The target was the [ribosomal protein bS18]-alanine N-acetyltransferase of Deferribacterales, an enzyme that acetylates the N terminus of a ribosomal protein. The site comprised strands bearing both hydrophobic and acidic side chains, bordered by a helix and loops rich in charged residues.

Target sequence: MIRDVLADDLESVTEIERASFKKPWSKTDFETEIERERSIFKLLEEDGAVCGYFVVYTVLDESELADIAVSPKHRGKGYGRLLLAEAVRSADKASVMFLEVAVDNFSAVGLYESFGFEKVGYIKDYYGQDNDAYIMKLNINGEVRNVEKQY

Starting minibinder (67 residues): MKTKTIELMDGKTLTATGEEAVAVAEEYLQTLEYIATLDPSDEEDRILIAMATMFLHKLERELRAAQ

Predicted starting complex, target first:
């Protein structure tokens, strides 16, 4: 089940974040996203456990997938694809979604490409020295937005 | 002690304290100035605006971490 994140969820969210990234967002960063007007912050919950989450920003007809993670304990179950599909669906007025991803995160890049994201930029040292990023873009149309439970 | 107060994209203000935080705040303002030179009706410039906006969100988090 995918639902909105509340303050009581943030210990679980920050635990997943710290386990997933070299430079994790802080609890304060996530608290900001609960309050931010144009932020969509949702989690996937199974059997009372937080399995993953995302943050999407929207402005006018554009959106940004600002963060997405799946708990290491729950990887390999297709949850990344489920979260990504909901992130795109939740950006209901957007015609485009952008994201940044580490160039060496091959599994995430592969997931994004399978969803229709294309590389449109490259930023050297974005995540620190020798940690480059791709910028990827998805053109959102009715077919992408209406992807049903095929994954 | 260096300080710099800036206005974020959402209109909120933040005061950076210390050399490192002030440098990040200055980079934030430079990035806003860069965005102002771009044409949002141009497809290539819209990609550049999106990239710069994502970078501004990253700098905002760095500024909060320096508090």
């Amino acid at each position: 089940m995918i639902r909105d994140v509340l303050a009581d969820d943030l210990e679980s969210v920050t635990e997943i974040e710290r386990a997933s990234f070299k430079k994790p967002w802080s609890k304060t960063d996530f608290e900001t996203e609960i309050e931010r007007e144009r932020s969509i912050f949702k989690l996937l919950e199974e059997d009372g456990a937080v399995c993953g989450y995302f943050v999407v920003y929207t402005v006018l007809d554009e959106s940004e997938l600002a963060d997405i993670a799946v708990s290491p304990k729950h990887r390999g179950k297709g949850y990344g694809r489920l979260l990504l599909a909901e992130a795109v669906r939740s950006a209901d007025k957007a015609s485009v979604m952008f994201l940044e991803v580490a160039v060496d995160n091959f599994s995430a890049v592969g997931l994004y490409e399978s969803f229709g994201f294309e590389k449109v930029g490259y930023i050297k040292d974005y995540y620190g020295q020798d940690n480059d990023a791709y910028i990827m873009k998805l053109n959102i149309n009715g077919e992408v937005r209406n992807v049903e439970k095929q994954y | 002690m260096k300080t710099k107060t800036i206005e974020l994209m959402d209109g909120k203000t933040l005061t950076a304290t210390g050399e490192e935080a002030v440098a990040v705040a200055e980079e934030y303002l430079q990035t806003l100035e860069y965005i102002a030179t771009l044409d949002p009706s141009d497809e290539e410039d819209r990609i550049l605006i999106a990239m710069a906006t994502m970078f501004l969100h990253k700098l905002e988090r760095e500024l909060r971490a320096a508090q």

All structures and binding effects described here were computed, and would need to be confirmed by experiment.

The starting binder engaged the target through its second helix. Binder Ile47, Ala50, Met51 and Met54 lay against a largely hydrophobic surface that included target Phe98, Val120, Ile123 and Ile135, with salt bridges toward either end. Each mutant was made from the current lead, initially this design, and compared with it.

## Mutant 1: E60D

Modelling placed E60D far below the current lead. Binder Glu60, in helix 2, had formed a salt bridge with target Arg36, and the mutant gave no reliable pose. Aspartate keeps the charge but is one methylene shorter, suggesting that reach mattered.

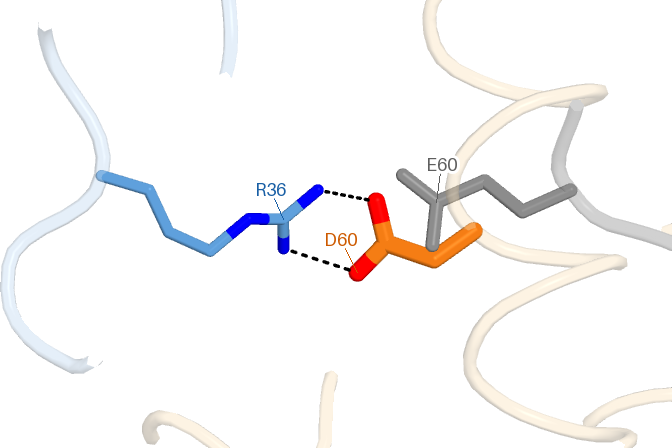
E60D near target Arg36, with the old side chain in gray, the new one in orange and the target in blue. Each close-up shows one of several predicted models, with close polar atoms joined by dashes; some don't hold up in repeat predictions, and the text doesn't count them.

## Mutant 2: R64K

R64K was a predicted setback. Binder Arg64, in helix 2, had rested against target Asp29 and Thr32 and paired with the Asp29 carboxylate, despite the like charge of target Arg36 nearby. The lysine mutant could not be placed confidently, so positive charge alone was apparently insufficient.

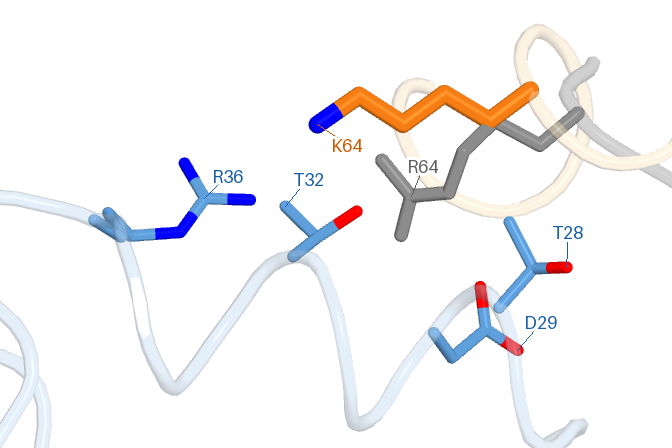
R64K with target Thr28, Asp29, Thr32 and Arg36.

## Mutant 3: E60R

Incorporating E60R was expected to reduce affinity. The substitution reversed the charge of the binder residue paired with target Arg36. Loss of that attraction was a plausible cause, although no dependable model of the complex emerged.

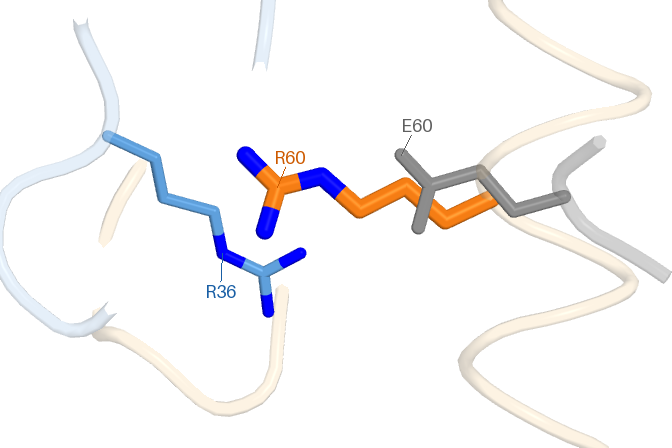
E60R with target Arg36.

## Mutant 4: E43W

E43W was predicted to leave the binder less able to bind the target. Binder Glu43, early in helix 2, had formed a salt bridge with target Lys137. A bulky, neutral indole cannot supply that pairing, and the mutant's binding mode was uncertain.

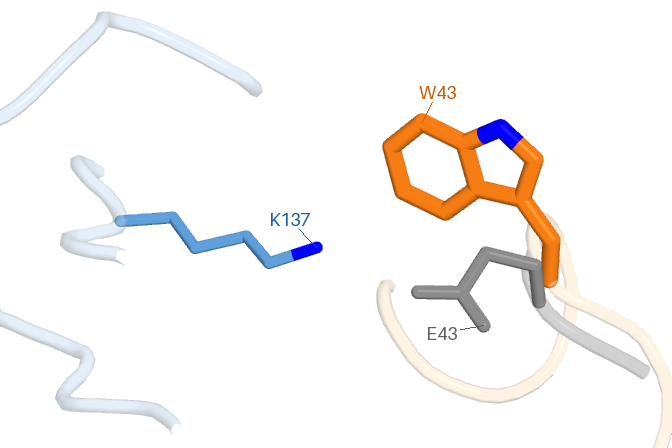
E43W laid onto the earlier design's pose, with target Lys137.

## Mutant 5: K4I

With K4I, the binder was computed to bind about equally well. Neither lysine nor isoleucine at this position in strand 1 made persistent contact with the target, consistent with the neutral result. The substitution was not retained.

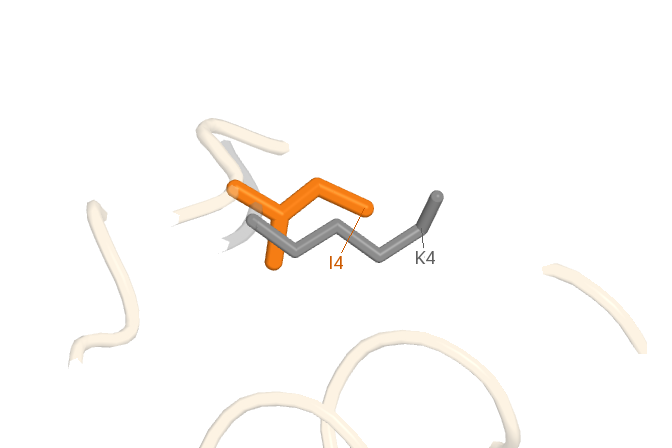
K4I, with no target residue close enough to be drawn.

## Mutant 6: R46Y

The calculations put R46Y far behind the current lead. Binder Arg46, in helix 2, had formed salt bridges with target Asp61 and Glu62. Tyrosine offers this acidic pair no positive charge, which may explain why no convincing pose was found.

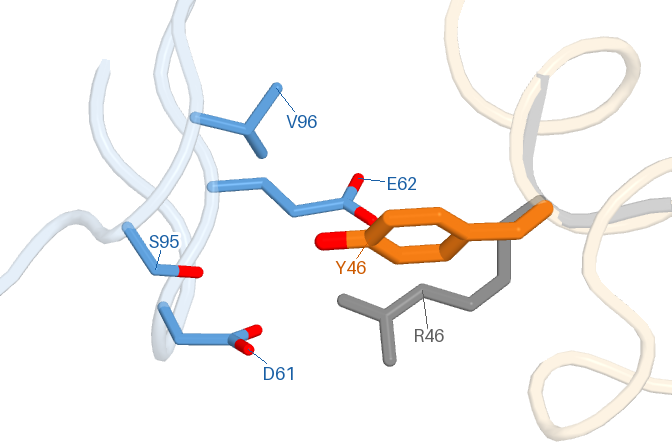
R46Y laid onto the earlier design's pose, with target Asp61, Glu62, Ser95 and Val96.

## Mutant 7: R61Q

The prediction for R61Q was a large setback. Binder Arg61, in helix 2, had lain against target Trp25 and Asp29, an aromatic and acidic setting suited to a guanidinium group. Glutamine, shorter and neutral, probably complemented it poorly, and the complex was left unresolved.

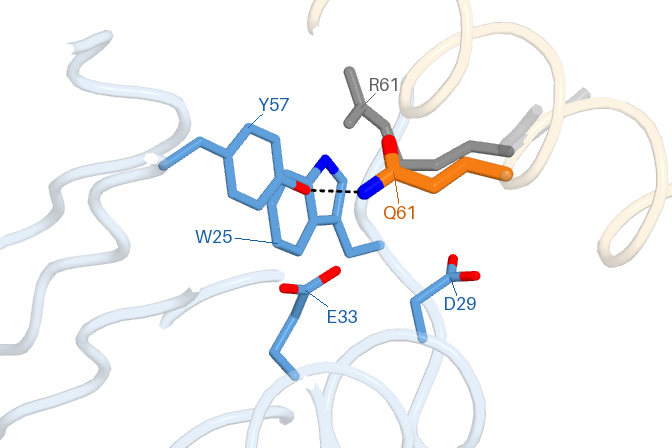
R61Q with target Trp25, Asp29, Glu33 and Tyr57.

## Mutant 8: R61K

Introducing R61K lowered the predicted affinity. Lysine preserved the binder's charge but yielded no trustworthy pose. The surface at target Trp25 and Asp29 may have favored the broad, flat end of arginine over a compact ammonium group.

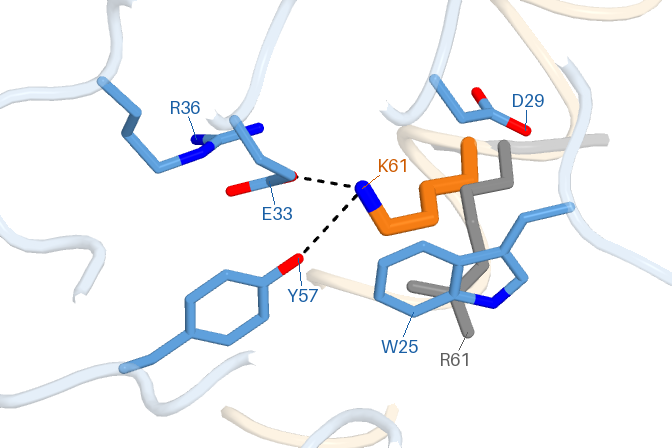
R61K with target Trp25, Asp29, Glu33, Arg36 and Tyr57.

## Mutant 9: R64Q

The R64Q mutant was modelled as much less able to bind. Its placement was uncertain, but glutamine would remove both the salt bridge to target Asp29 and any repulsion from target Arg36. The lost attraction seemed to outweigh that relief.

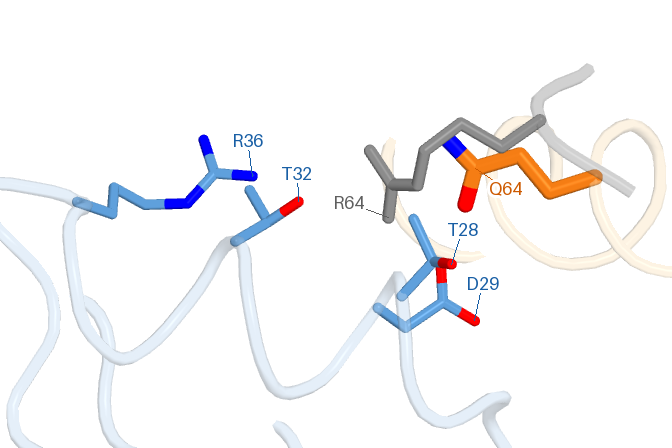
R64Q with target Thr28, Asp29, Thr32 and Arg36.

## Mutant 10: H57G

With H57G, the binder was expected to bind more weakly. Binder His57 had contacted target Tyr57 and hydrogen-bonded to target Glu64. Glycine removes the side chain and tends to destabilize helices, and either effect could have accounted for the poorly defined complex.

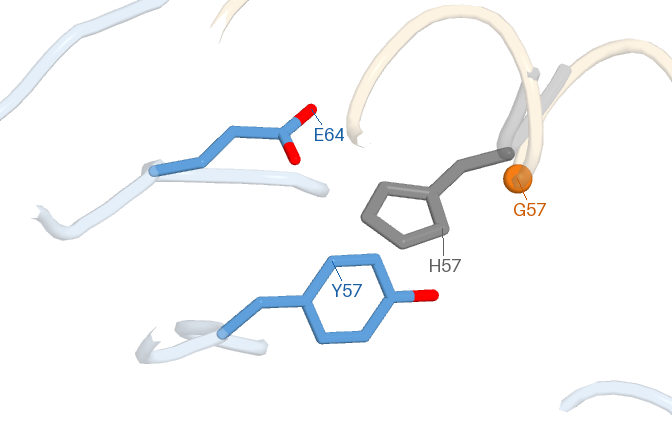
H57G with target Tyr57 and Glu64.

## Mutant 11: E43P

E43P ranked below the current lead in the predictions. Proline removed the carboxylate that had paired with target Lys137, and no reliable pose resulted. As with tryptophan, the missing charge was a likely cause, although proline also constrains the backbone.

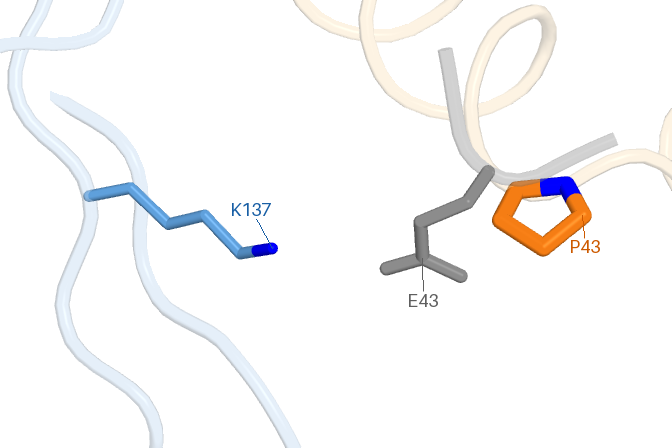
E43P with target Lys137.

## Mutant 12: E60L

E60L amounted to a large computed setback. Leucine suits a helix but cannot form a salt bridge with target Arg36, and the mutant lacked a credible pose. Together with the aspartate and arginine mutants, this suggested that binder position 60 needed both negative charge and length.

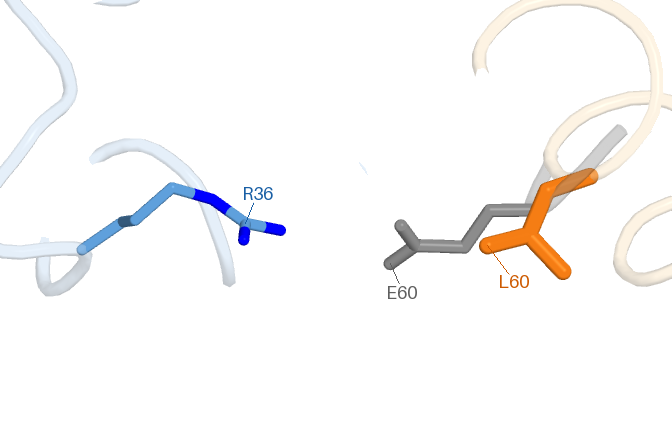
E60L with target Arg36.

## Mutant 13: E43L

Incorporating E43L was predicted to reduce affinity sharply. The binder again lost its partner for target Lys137 and could not be positioned with confidence. Aromatic, cyclic and aliphatic replacements all pointed to a need for the charge, but the contacts did not explain why leucine fared worst.

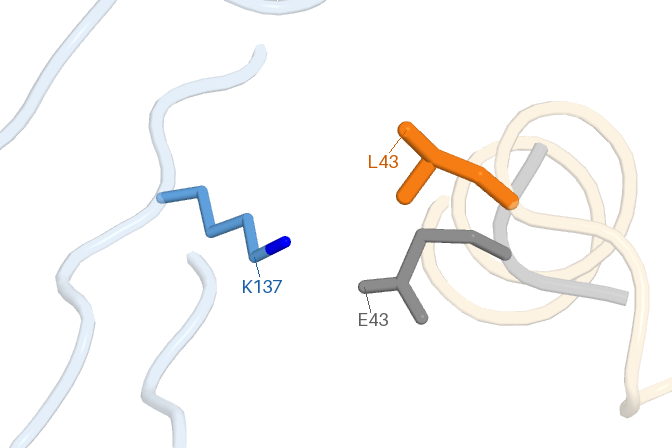
E43L laid onto the earlier design's pose, with target Lys137.

## Mutant 14: R64Y

R64Y was expected to leave the binder far less able to bind. Tyrosine cannot reproduce the salt bridge to target Asp29, and the modelled complex was unreliable. Lysine had cost less than either neutral replacement, suggesting that both charge and arginine's shape contributed.

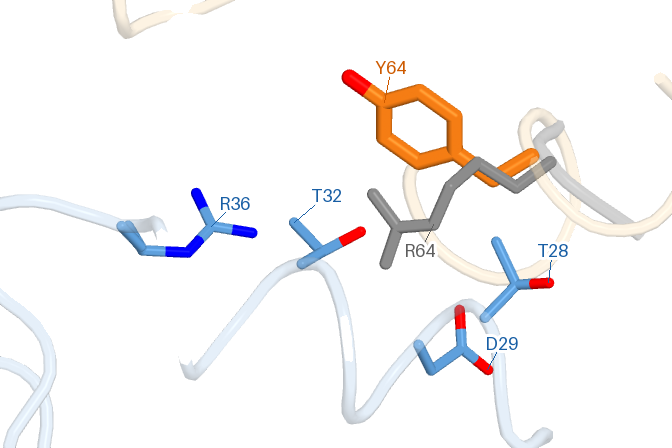
R64Y with target Thr28, Asp29, Thr32 and Arg36.

## Mutant 15: R61H

With R61H, predicted binding was weaker. Histidine is flat but short and mostly neutral, so it probably could not match arginine against target Trp25 and Asp29. No well-defined pose was obtained, and the starting design remained the current lead.

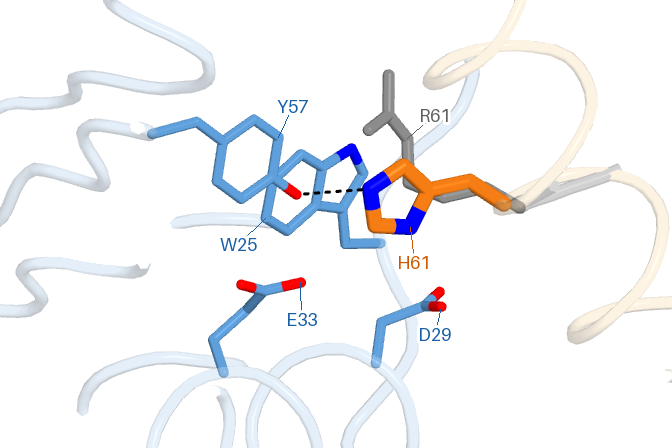
R61H with target Trp25, Asp29, Glu33 and Tyr57.

## Mutant 16: M54I

Modelling placed M54I far above the current lead. Binder Met54, midway along helix 2, had contacted target Glu64, Phe98, Leu99, Glu100 and Ile135. Ile54 instead sat against target Tyr57 and Glu64, and the pose shifted.

Binder Arg46 and Ile49 gained contacts with target Leu60, as did binder Ala50 with target Val59. The salt bridges from binder Glu43 to target Lys137 and from binder Arg46 to target Glu62 were lost, along with the contact between binder Ile47 and target Val120. The shorter, branched side chain may have let the helix settle more closely along the target segment from Tyr57 to Leu60. M54I was carried forward.

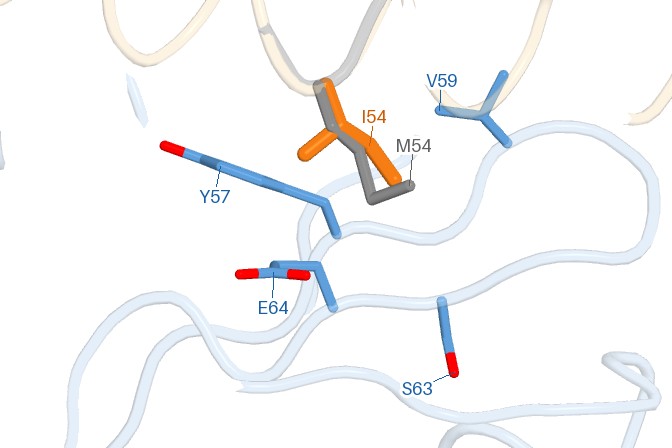
M54I, with the old binder laid onto the new pose, beside target Tyr57, Val59, Ser63 and Glu64.

## Mutant 17: H57W

H57W was a predicted improvement. In the shifted pose, binder His57 had touched target Arg36 and Tyr57 and hydrogen-bonded to Arg36. Tryptophan gave up that bond but kept both contacts and also reached target Arg38 and Val59. Elsewhere, binder Ile54 gained contact with target Val59, and binder Arg61 formed a salt bridge with target Glu33.

The larger indole probably covered this patch more fully, since it can pack against arginine side chains as well as hydrophobic ones. H57W joined M54I in the current lead.

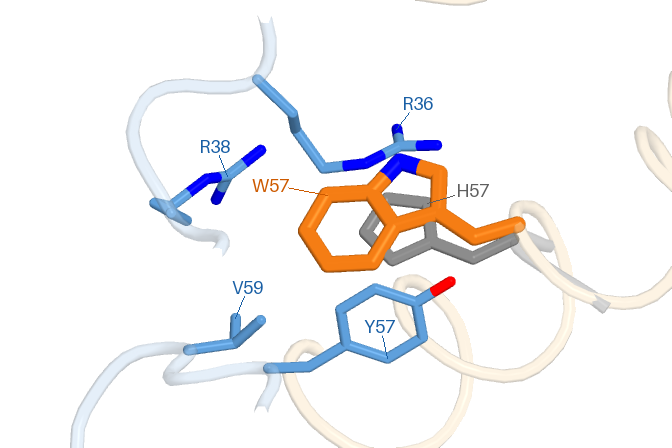
H57W with target Arg36, Arg38, Tyr57 and Val59.

## Mutant 18: R61Y

Introducing R61Y greatly lowered the computed affinity. Besides contacting target Trp25 and Asp29, binder Arg61 by then formed a salt bridge with target Glu33 and a hydrogen bond with target Tyr57. Tyrosine presumably could not serve all these partners, and its pose was uncertain. Arginine was kept.

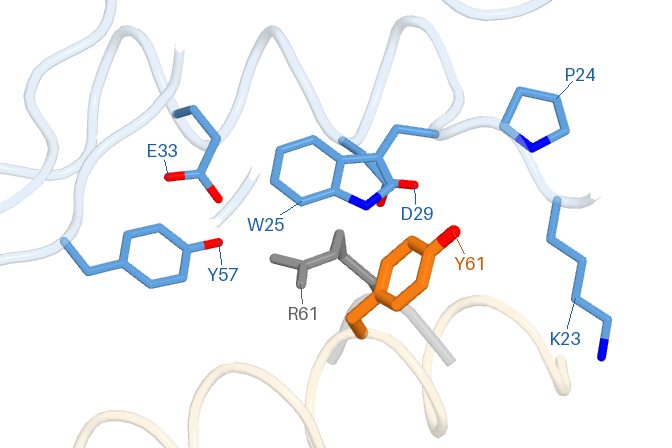
R61Y with target Lys23, Pro24, Trp25, Asp29, Glu33 and Tyr57.

## Mutant 19: S41D

S41D was predicted to leave the binder about as able to bind as before. Neither serine nor aspartate in this binder loop engaged the target consistently, so the added charge had no evident partner. The substitution was not adopted.

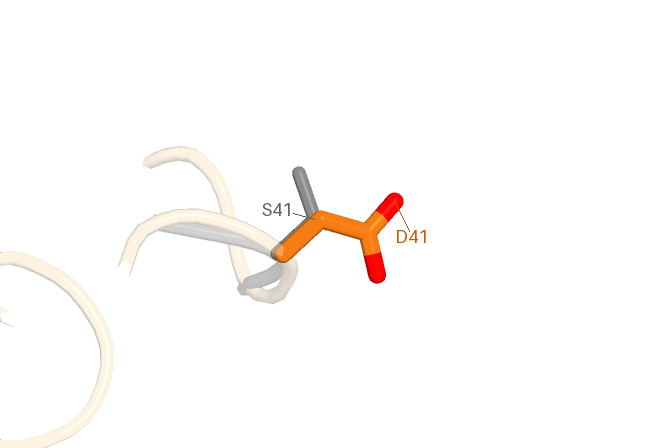
S41D, with no target residue near enough to be shown.

## Final design and target preferences

The best design carried M54I and H57W. It ranked far above the starting binder in the predictions, and its interface was modelled with confidence.

Final sequence: MKTKTIELMDGKTLTATGEEAVAVAEEYLQTLEYIATLDPSDEEDRILIAMATIFLWKLERELRAAQ

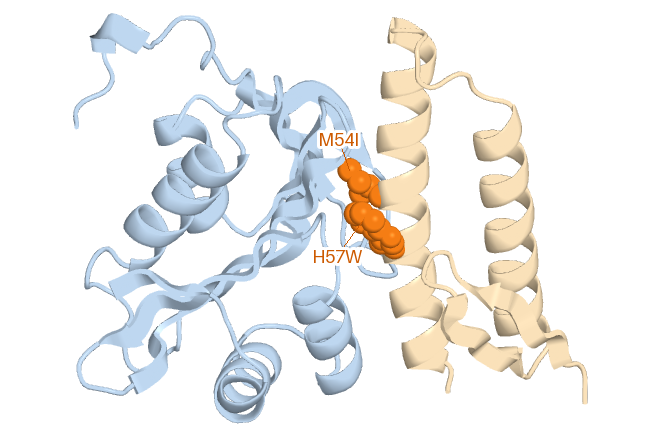
The final complex, with the target in pale blue, the binder in pale orange and the M54I and H57W side chains as orange spheres.

The predictions favored a binder helix with a hydrophobic center and charged flanks. At the center, branched Ile54 and the large aromatic Trp57 covered target Tyr57 and Val59. Binder Ile49, Ala50 and Thr53 extended this surface across target Val59 and Leu60, although they were never varied.

On the flanks, the models preferred long, charged binder side chains: Arg46 for target Asp61, Glu60 for target Arg36, Arg61 for target Trp25, Asp29 and Glu33, and Arg64 for target Asp29. Binder Lys58 also paired with target Glu64 and Glu100, and binder Lys12 with target Glu35, but neither was tested. Binder Glu43 was preferred in the starting pose and was not re-examined after its salt bridge disappeared.

The predictions argued against glycine at binder position 57 and against neutralizing or reversing the tested interface charges. Even conservative exchanges, to aspartate at binder position 60 or lysine at 61 or 64, were disfavored, whereas the substitutions outside the interface made little difference.